# Fitting a minibinder to a ferritin-like helical surface

A binder for this site has to cover greasy side chains while accommodating the charged and polar groups beside them. The target, a bacterial ferritin-like diiron domain-containing protein, presents a mostly helical surface where isoleucines, leucines and a valine lie among lysines, glutamates, glutamines and a histidine. Burying the first group is generally favorable, while burying the second costs energy unless new partners replace the displaced water.

Target sequence: MNTQKVNKILNEIMEYELAGVVRYTHYSLMITGPYRLPIVEFLKEQANESLQHAQQAGEILTGLDGHPSQKIAKIV

Starting 93-residue minibinder: QRLRRPPEGWIPIRFQVSPEQARTLARQAVDLFRRNFPDDDDVYVVAYYDPDDDNTLHIYVGDDDDDVDVPDDFYVDDDGDVVVGVVRFRGRR

All structures and binding outcomes here were computed, not measured. A script chose substitutions in the binder, and each trial was built on and compared with the reference, meaning the best design up to that point.

## Trial 1: S18A, A29I, F33Y and D40Q

In the starting binder, Ser18 hydrogen-bonded to target Glu49, and Asp40 formed a salt bridge with target Lys5. Binder Phe33 rested against target Val6 and Ile9, while Ala29 grazed target Ile9 and Ile13.

The modelled interaction became much weaker, and the variant could not be placed reliably. Removing a hydroxyl and a charge while enlarging two helix residues offered several possible causes.

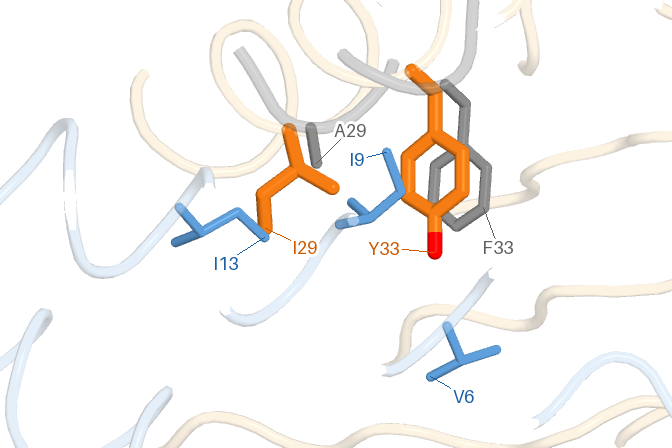
F33Y and A29I near target Val6, Ile9 and Ile13, with old side chains in gray, new ones in orange and target residues in blue. Throughout, dashed lines are the polar contacts of just the one model drawn; a bond that most other predictions lack is treated as absent in the text.

## Trial 2: P38G

Binder Pro38 sat in a loop without a lasting target contact. Glycine there weakened the modelled interaction and left the binding position uncertain. Direct contacts did not explain this, but a more flexible loop may have held neighboring binder Phe37 and Asp40 less firmly.

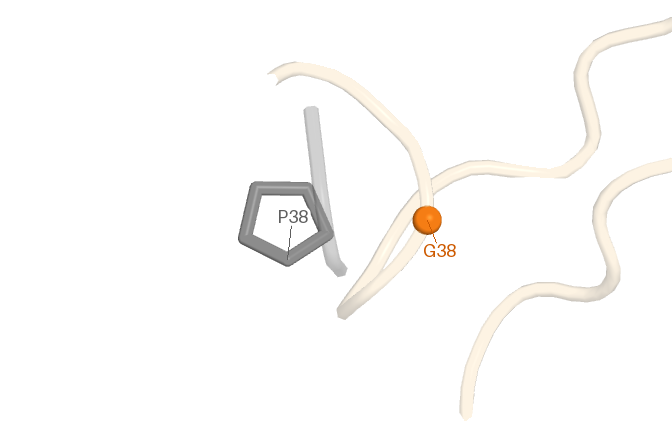
P38G, with the variant laid onto the earlier design's pose and no target residue close enough to draw.

## Trial 3: Q16T, T24P, Q28F and N36E

Binder Gln16, in the first strand, made backbone hydrogen bonds to target His53 and Gln56. In the binder's first helix, Thr24 had no consistent partner, Gln28 leaned on target Tyr16, and Asn36 touched target Lys8 and Ile9 while hydrogen-bonding to Glu12.

This combination made the modelled interaction much stronger and became the reference. Binder Thr16 kept the backbone bonds and added a hydrogen bond to target Gln56, while Phe28 covered target Ile13 as well as Tyr16. Binder Glu36 gained a salt bridge to target Lys8 and a backbone hydrogen bond to Lys5, though it lay near the like-charged Glu12. Binder Arg35 now paired with that glutamate, and Pro24 stayed clear of the target. Better nonpolar coverage and charge pairing plausibly both helped, but no substitution could be credited alone.

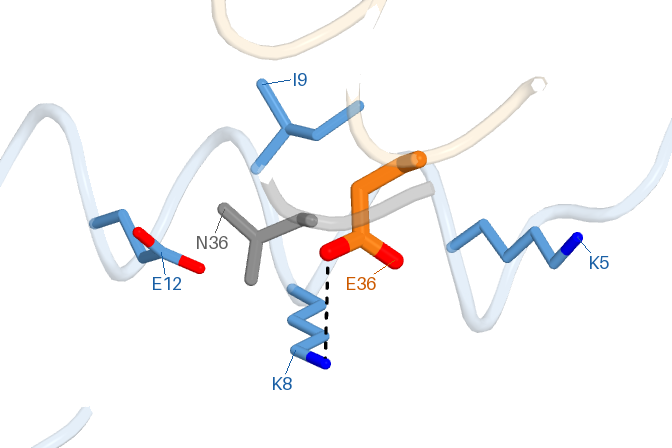
N36E beside target Lys5, Lys8, Ile9 and Glu12.

## Trial 4: Q21R

Binder Gln21, in the first helix, hydrogen-bonded to target Gln46 and lay against Glu49 and His53. With arginine in its place, the modelled interaction grew stronger, and this variant took over as the reference.

Binder Arg21 formed a salt bridge with target Glu17, hydrogen-bonded to Ser50 and to both the side chain and backbone of Gln46, and still lay along Glu49. Arginine's long reach and positively charged tip, which can donate hydrogen bonds in several directions, probably suited this oxygen-rich patch.

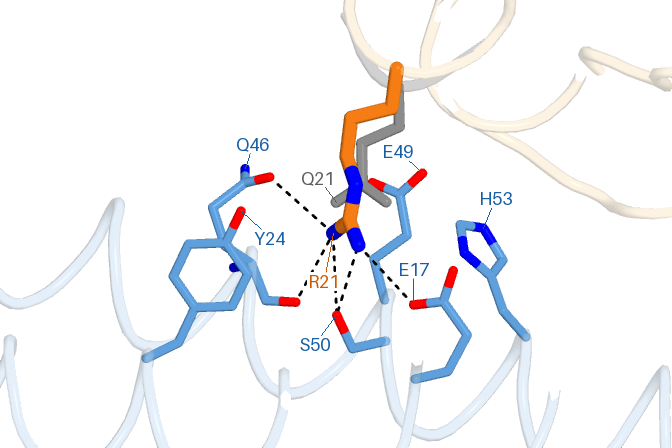
Q21R among target Glu17, Gln46, Glu49, Ser50 and His53.

## Trial 5: I11W, R14E, V17M and R93S

Binder Ile11 touched target Met1, and Val17 touched target His53. Binder Arg14 only brushed target Gln56 and Ile60, and Arg93 had no regular partner.

The result was a weaker modelled interaction. Binder Trp11 reached target Leu64 as well as Met1, and Met17 still met His53. However, binder Ile13 lost target Ile60, and binder Leu25 moved from target His53 to Tyr16. The larger side chains may have disturbed the existing fit, though the charge changes could also have mattered.

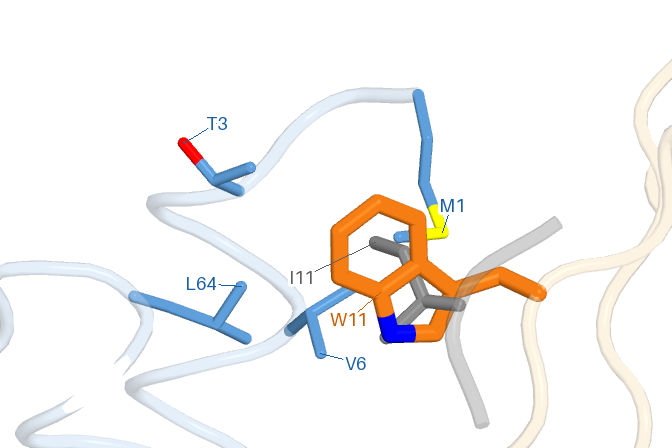
I11W near target Met1, Thr3, Val6 and Leu64.

## Trial 6: T16H, A29I, F33Y and R35E

Binder Thr16 hydrogen-bonded to target His53 and Gln56, Ala29 skimmed target Ile9 and Ile13, and Phe33 sat against target Ile9. Binder Arg35 paired with target Glu12, close to the like-charged Lys8.

The modelled interaction weakened sharply. Binder His16 retained only the backbone bonds, and Glu35 disengaged from the target. Binder Ile29 reached target Ile13, and Tyr33 touched target Val6 and Ile9. The lost polar contacts or the added hydroxyl beside nonpolar residues may have outweighed those gains.

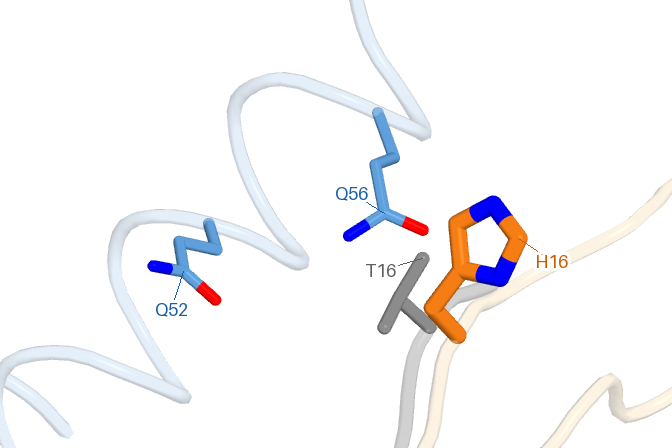
T16H beside target Gln52 and Gln56.

## Trial 7: V87L

Binder Val87, in the fourth strand, lay outside the interface. Leucine left the modelled interaction essentially unchanged, so the reference stayed. The new side chain found no target partner either, which likely explains why this conservative swap mattered so little.

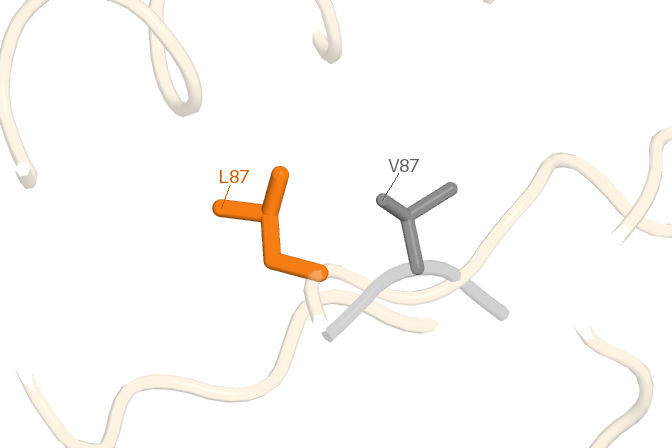
V87L, with no target residue near enough to show.

## Trial 8: R14T, F15W, R21Y and V61Y

Binder Phe15 nestled among target Ile13, His53, Gln56 and Ala57, while Arg21 held its polar network around target Glu17. Binder Val61 touched target Met1, and Arg14 grazed target Gln56 and Ile60.

A far weaker modelled interaction followed, with no dependable binding geometry. Tyrosine could not supply arginine's charge, and the bulkier aromatics may have crowded the interface, but these effects were not separated.

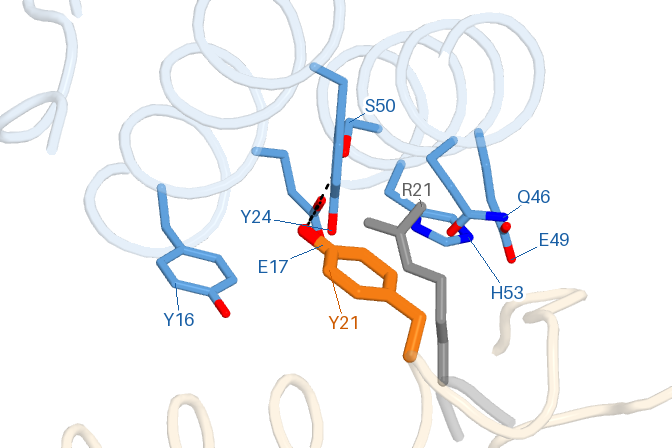
R21Y with target Tyr16, Glu17, Tyr24, Gln46, Glu49, Ser50 and His53.

## Trial 9: A29I, Y44V, G62A and V83I

Binder Ala29 lay just within reach of target Ile9 and Ile13, as Gly62 did of target Met1. Binder Tyr44 and Val83 made no persistent contact.

The modelled interaction held about level, and the reference was retained. Binder Ile29 settled against target Ile13 without evident benefit, while the other positions remained peripheral. This suggested that A29I was tolerable, shifting suspicion in trials 1 and 6 toward its companions, including their shared F33Y.

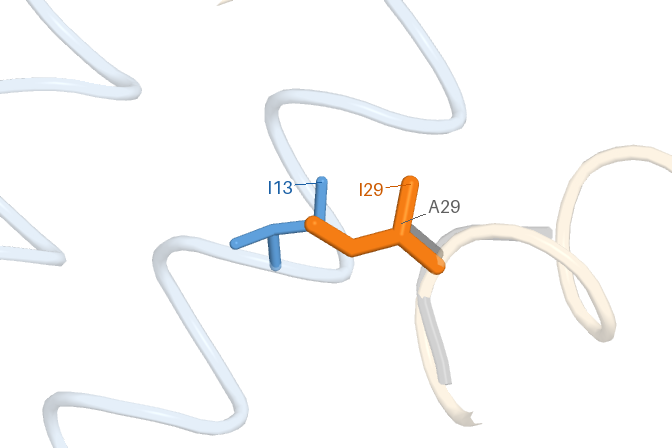
A29I next to target Ile13.

## Trial 10: R14Q, F28E, F37M and D63L

Binder Phe28 covered target Ile13 and Tyr16, Phe37 met target Asn2 and Lys5, and Asp63 touched target Met1. Binder Arg14 lay lightly against target Gln56 and Ile60.

These substitutions greatly weakened the modelled interaction, and no trustworthy arrangement emerged. Placing a carboxylate where an aromatic ring had covered nonpolar surface was a plausible cause, although the other changes may have contributed.

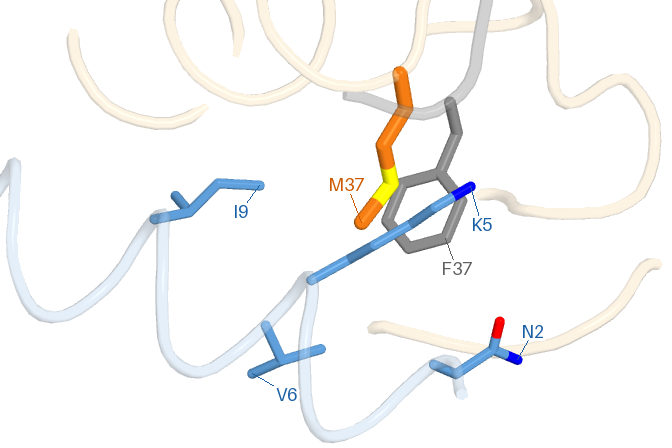
F37M near target Asn2, Lys5, Val6 and Ile9.

## Trial 11: F33V

Binder Phe33 projected from the first helix onto target Ile9. Shrinking it to valine made the modelled interaction much weaker.

Binder Val33 still touched target Ile9, but farther away, binder Thr16 lost its extra hydrogen bond to target Gln56 and Leu25 left target His53. The ring may have helped seat the helix, a job that a smaller side chain with less helical preference could do poorly.

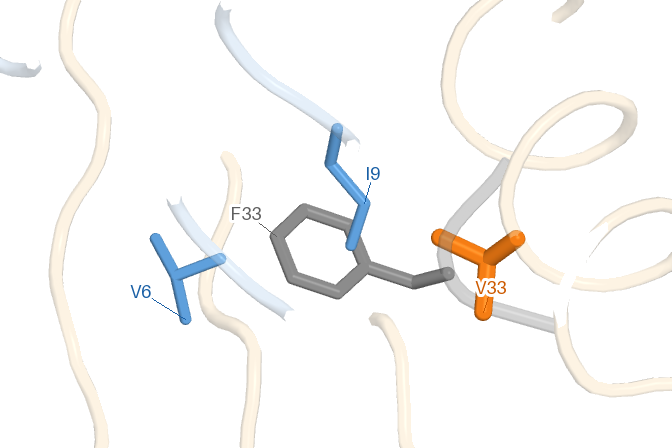
F33V beside target Val6 and Ile9.

## Trial 12: R14V, F15E, A29L and R93N

Binder Phe15 occupied the patch formed by target Ile13, His53, Gln56 and Ala57. Binder Arg14 and Ala29 made only glancing contacts, and Arg93 had no settled partner.

Here the modelled interaction was far weaker, and the complex could not be modelled with confidence. F15E was the likeliest contributor, since it replaced a well-surrounded ring with a charge that is costly to bury, but it was not tested alone.

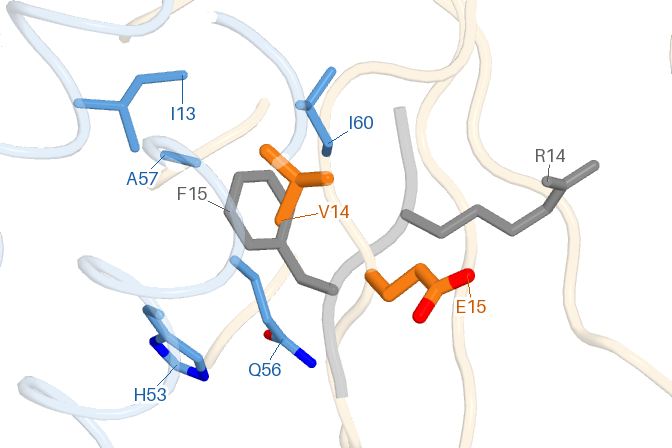
F15E and R14V near target Ile13, His53, Gln56, Ala57 and Ile60, with the variant laid onto the earlier design's pose.

## Trial 13: I13L

Binder Ile13, in the first strand, fitted against target Leu10 and Ile60. Leucine made no appreciable difference to the modelled interaction and was not carried forward. It kept both partners, suggesting that similar nonpolar volume mattered more than the exact branching.

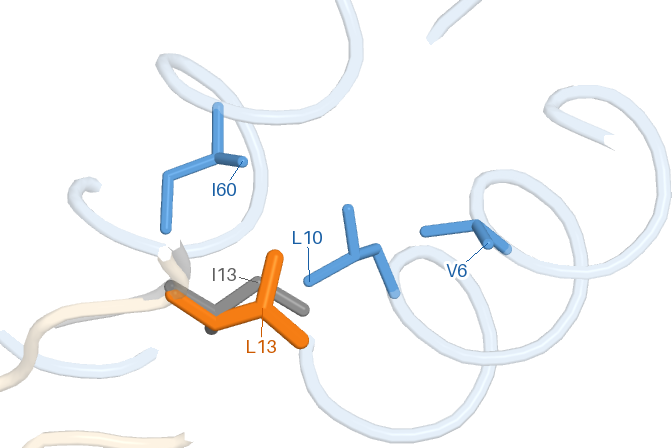
I13L among target Val6, Leu10 and Ile60.

## Trial 14: R21L

Binder Arg21 linked target Glu17, Gln46 and Ser50 while lying along Glu49. Replacing it with leucine left the modelled interaction much weaker.

Binder Leu21 merely brushed target Gln46 and Glu49, and the salt bridge and hydrogen bonds were gone. Together with trial 4, this suggested that the patch rewarded reach and polar bonding, which a short hydrocarbon could not provide.

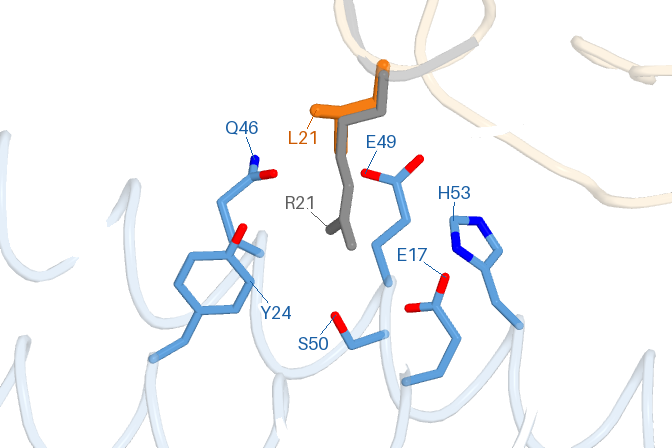
R21L facing target Glu17, Gln46, Glu49 and Ser50.

## Trial 15: I13A

In the reference, binder Ile13 spanned target Leu10 and Ile60. The modelled interaction became far weaker with alanine there. The remaining methyl group lost target Leu10 and hardly reached Ile60, probably leaving a gap that either isoleucine or leucine could fill.

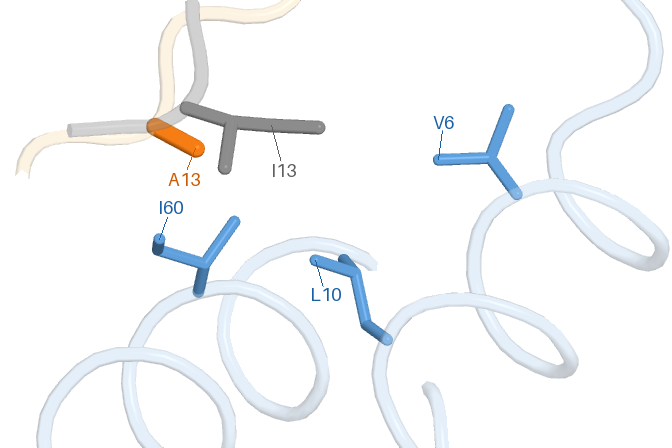
I13A near target Val6, Leu10 and Ile60.

## Trial 16: R21K, R35H, V61I and D63W

Binder Arg21 and Arg35 formed salt bridges with target Glu17 and Glu12, respectively. Binder Val61 and Asp63 both touched target Met1.

The variant showed a much weaker modelled interaction and no reliable placement. Lysine kept the charge at binder position 21 but may have been unable to reproduce arginine's spread of hydrogen bonds. The mostly neutral histidine and bulky tryptophan were also possible causes.

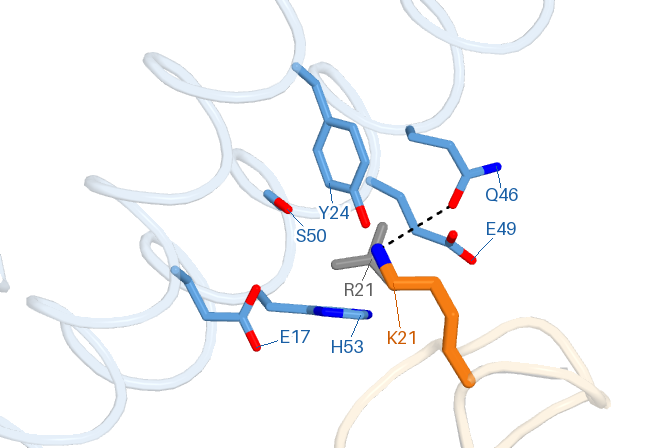
R21K among target Glu17, Gln46, Glu49 and Ser50.

## Trial 17: V17L, R21A, F28L and V86F

Binder Val17 touched target His53, Arg21 bonded to target Glu17, Gln46 and Ser50, and Phe28 covered target Ile13 and Tyr16. Binder Val86 had no stable target contact.

Together, the changes weakened the modelled interaction substantially. Binder Leu17 kept target His53 and Phe86 stayed uninvolved, but Ala21 lost the polar network and Leu28 held only target Tyr16. Both losses probably contributed, the first being consistent with trial 14.

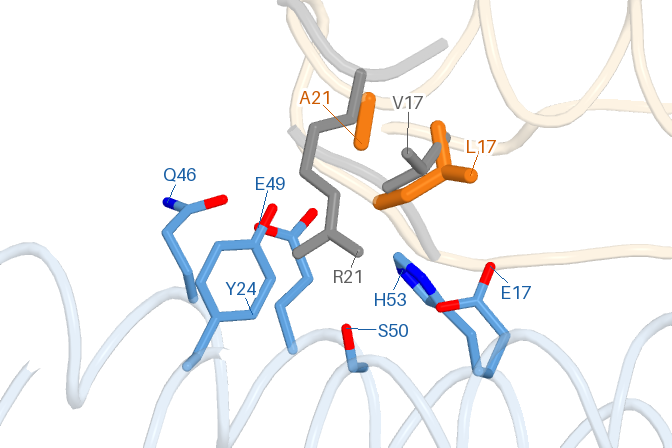
R21A and V17L near target Glu17, Gln46, Glu49, Ser50 and His53.

## The final design

The best design was the reference from trial 4, carrying Q16T, Q21R, T24P, Q28F and N36E. Its modelled interaction was much stronger than that of the starting binder, and its interface was predicted with confidence.

Final sequence: QRLRRPPEGWIPIRFTVSPERARPLARFAVDLFRREFPDDDDVYVVAYYDPDDDNTLHIYVGDDDDDVDVPDDFYVDDDGDVVVGVVRFRGRR

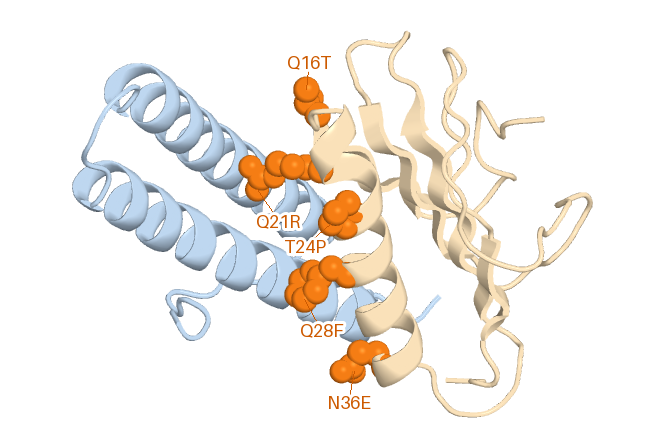
The final complex, with the target in pale blue, the binder in pale orange and side chains that differ from the start as orange spheres.

## What this target wants from a binder

The predictions favored substantial nonpolar side chains over the target's greasy stretch. Single substitutions supported isoleucine or leucine at binder position 13, against target Leu10 and Ile60, and phenylalanine over valine at position 33, against target Ile9. Binder Phe15 and Phe28, both touching target Ile13, also appeared useful, though they were only changed in groups.

At the polar end, the predictions favored arginine at binder position 21, reaching target Glu17, Gln46 and Ser50. With less direct evidence, they supported binder Thr16 and Ser18 as hydrogen-bond partners for target Gln56 and Glu49, and binder Arg35 and Glu36 opposite target Glu12 and Lys8.

The clearest changes to avoid, according to the predictions, were alanine at binder position 13, valine at 33, leucine at 21 and glycine in place of Pro38. Acidic residues at binder positions 15 and 28 and tyrosine at 33 were also suspect, since they appeared only in variants with much weaker modelled interactions.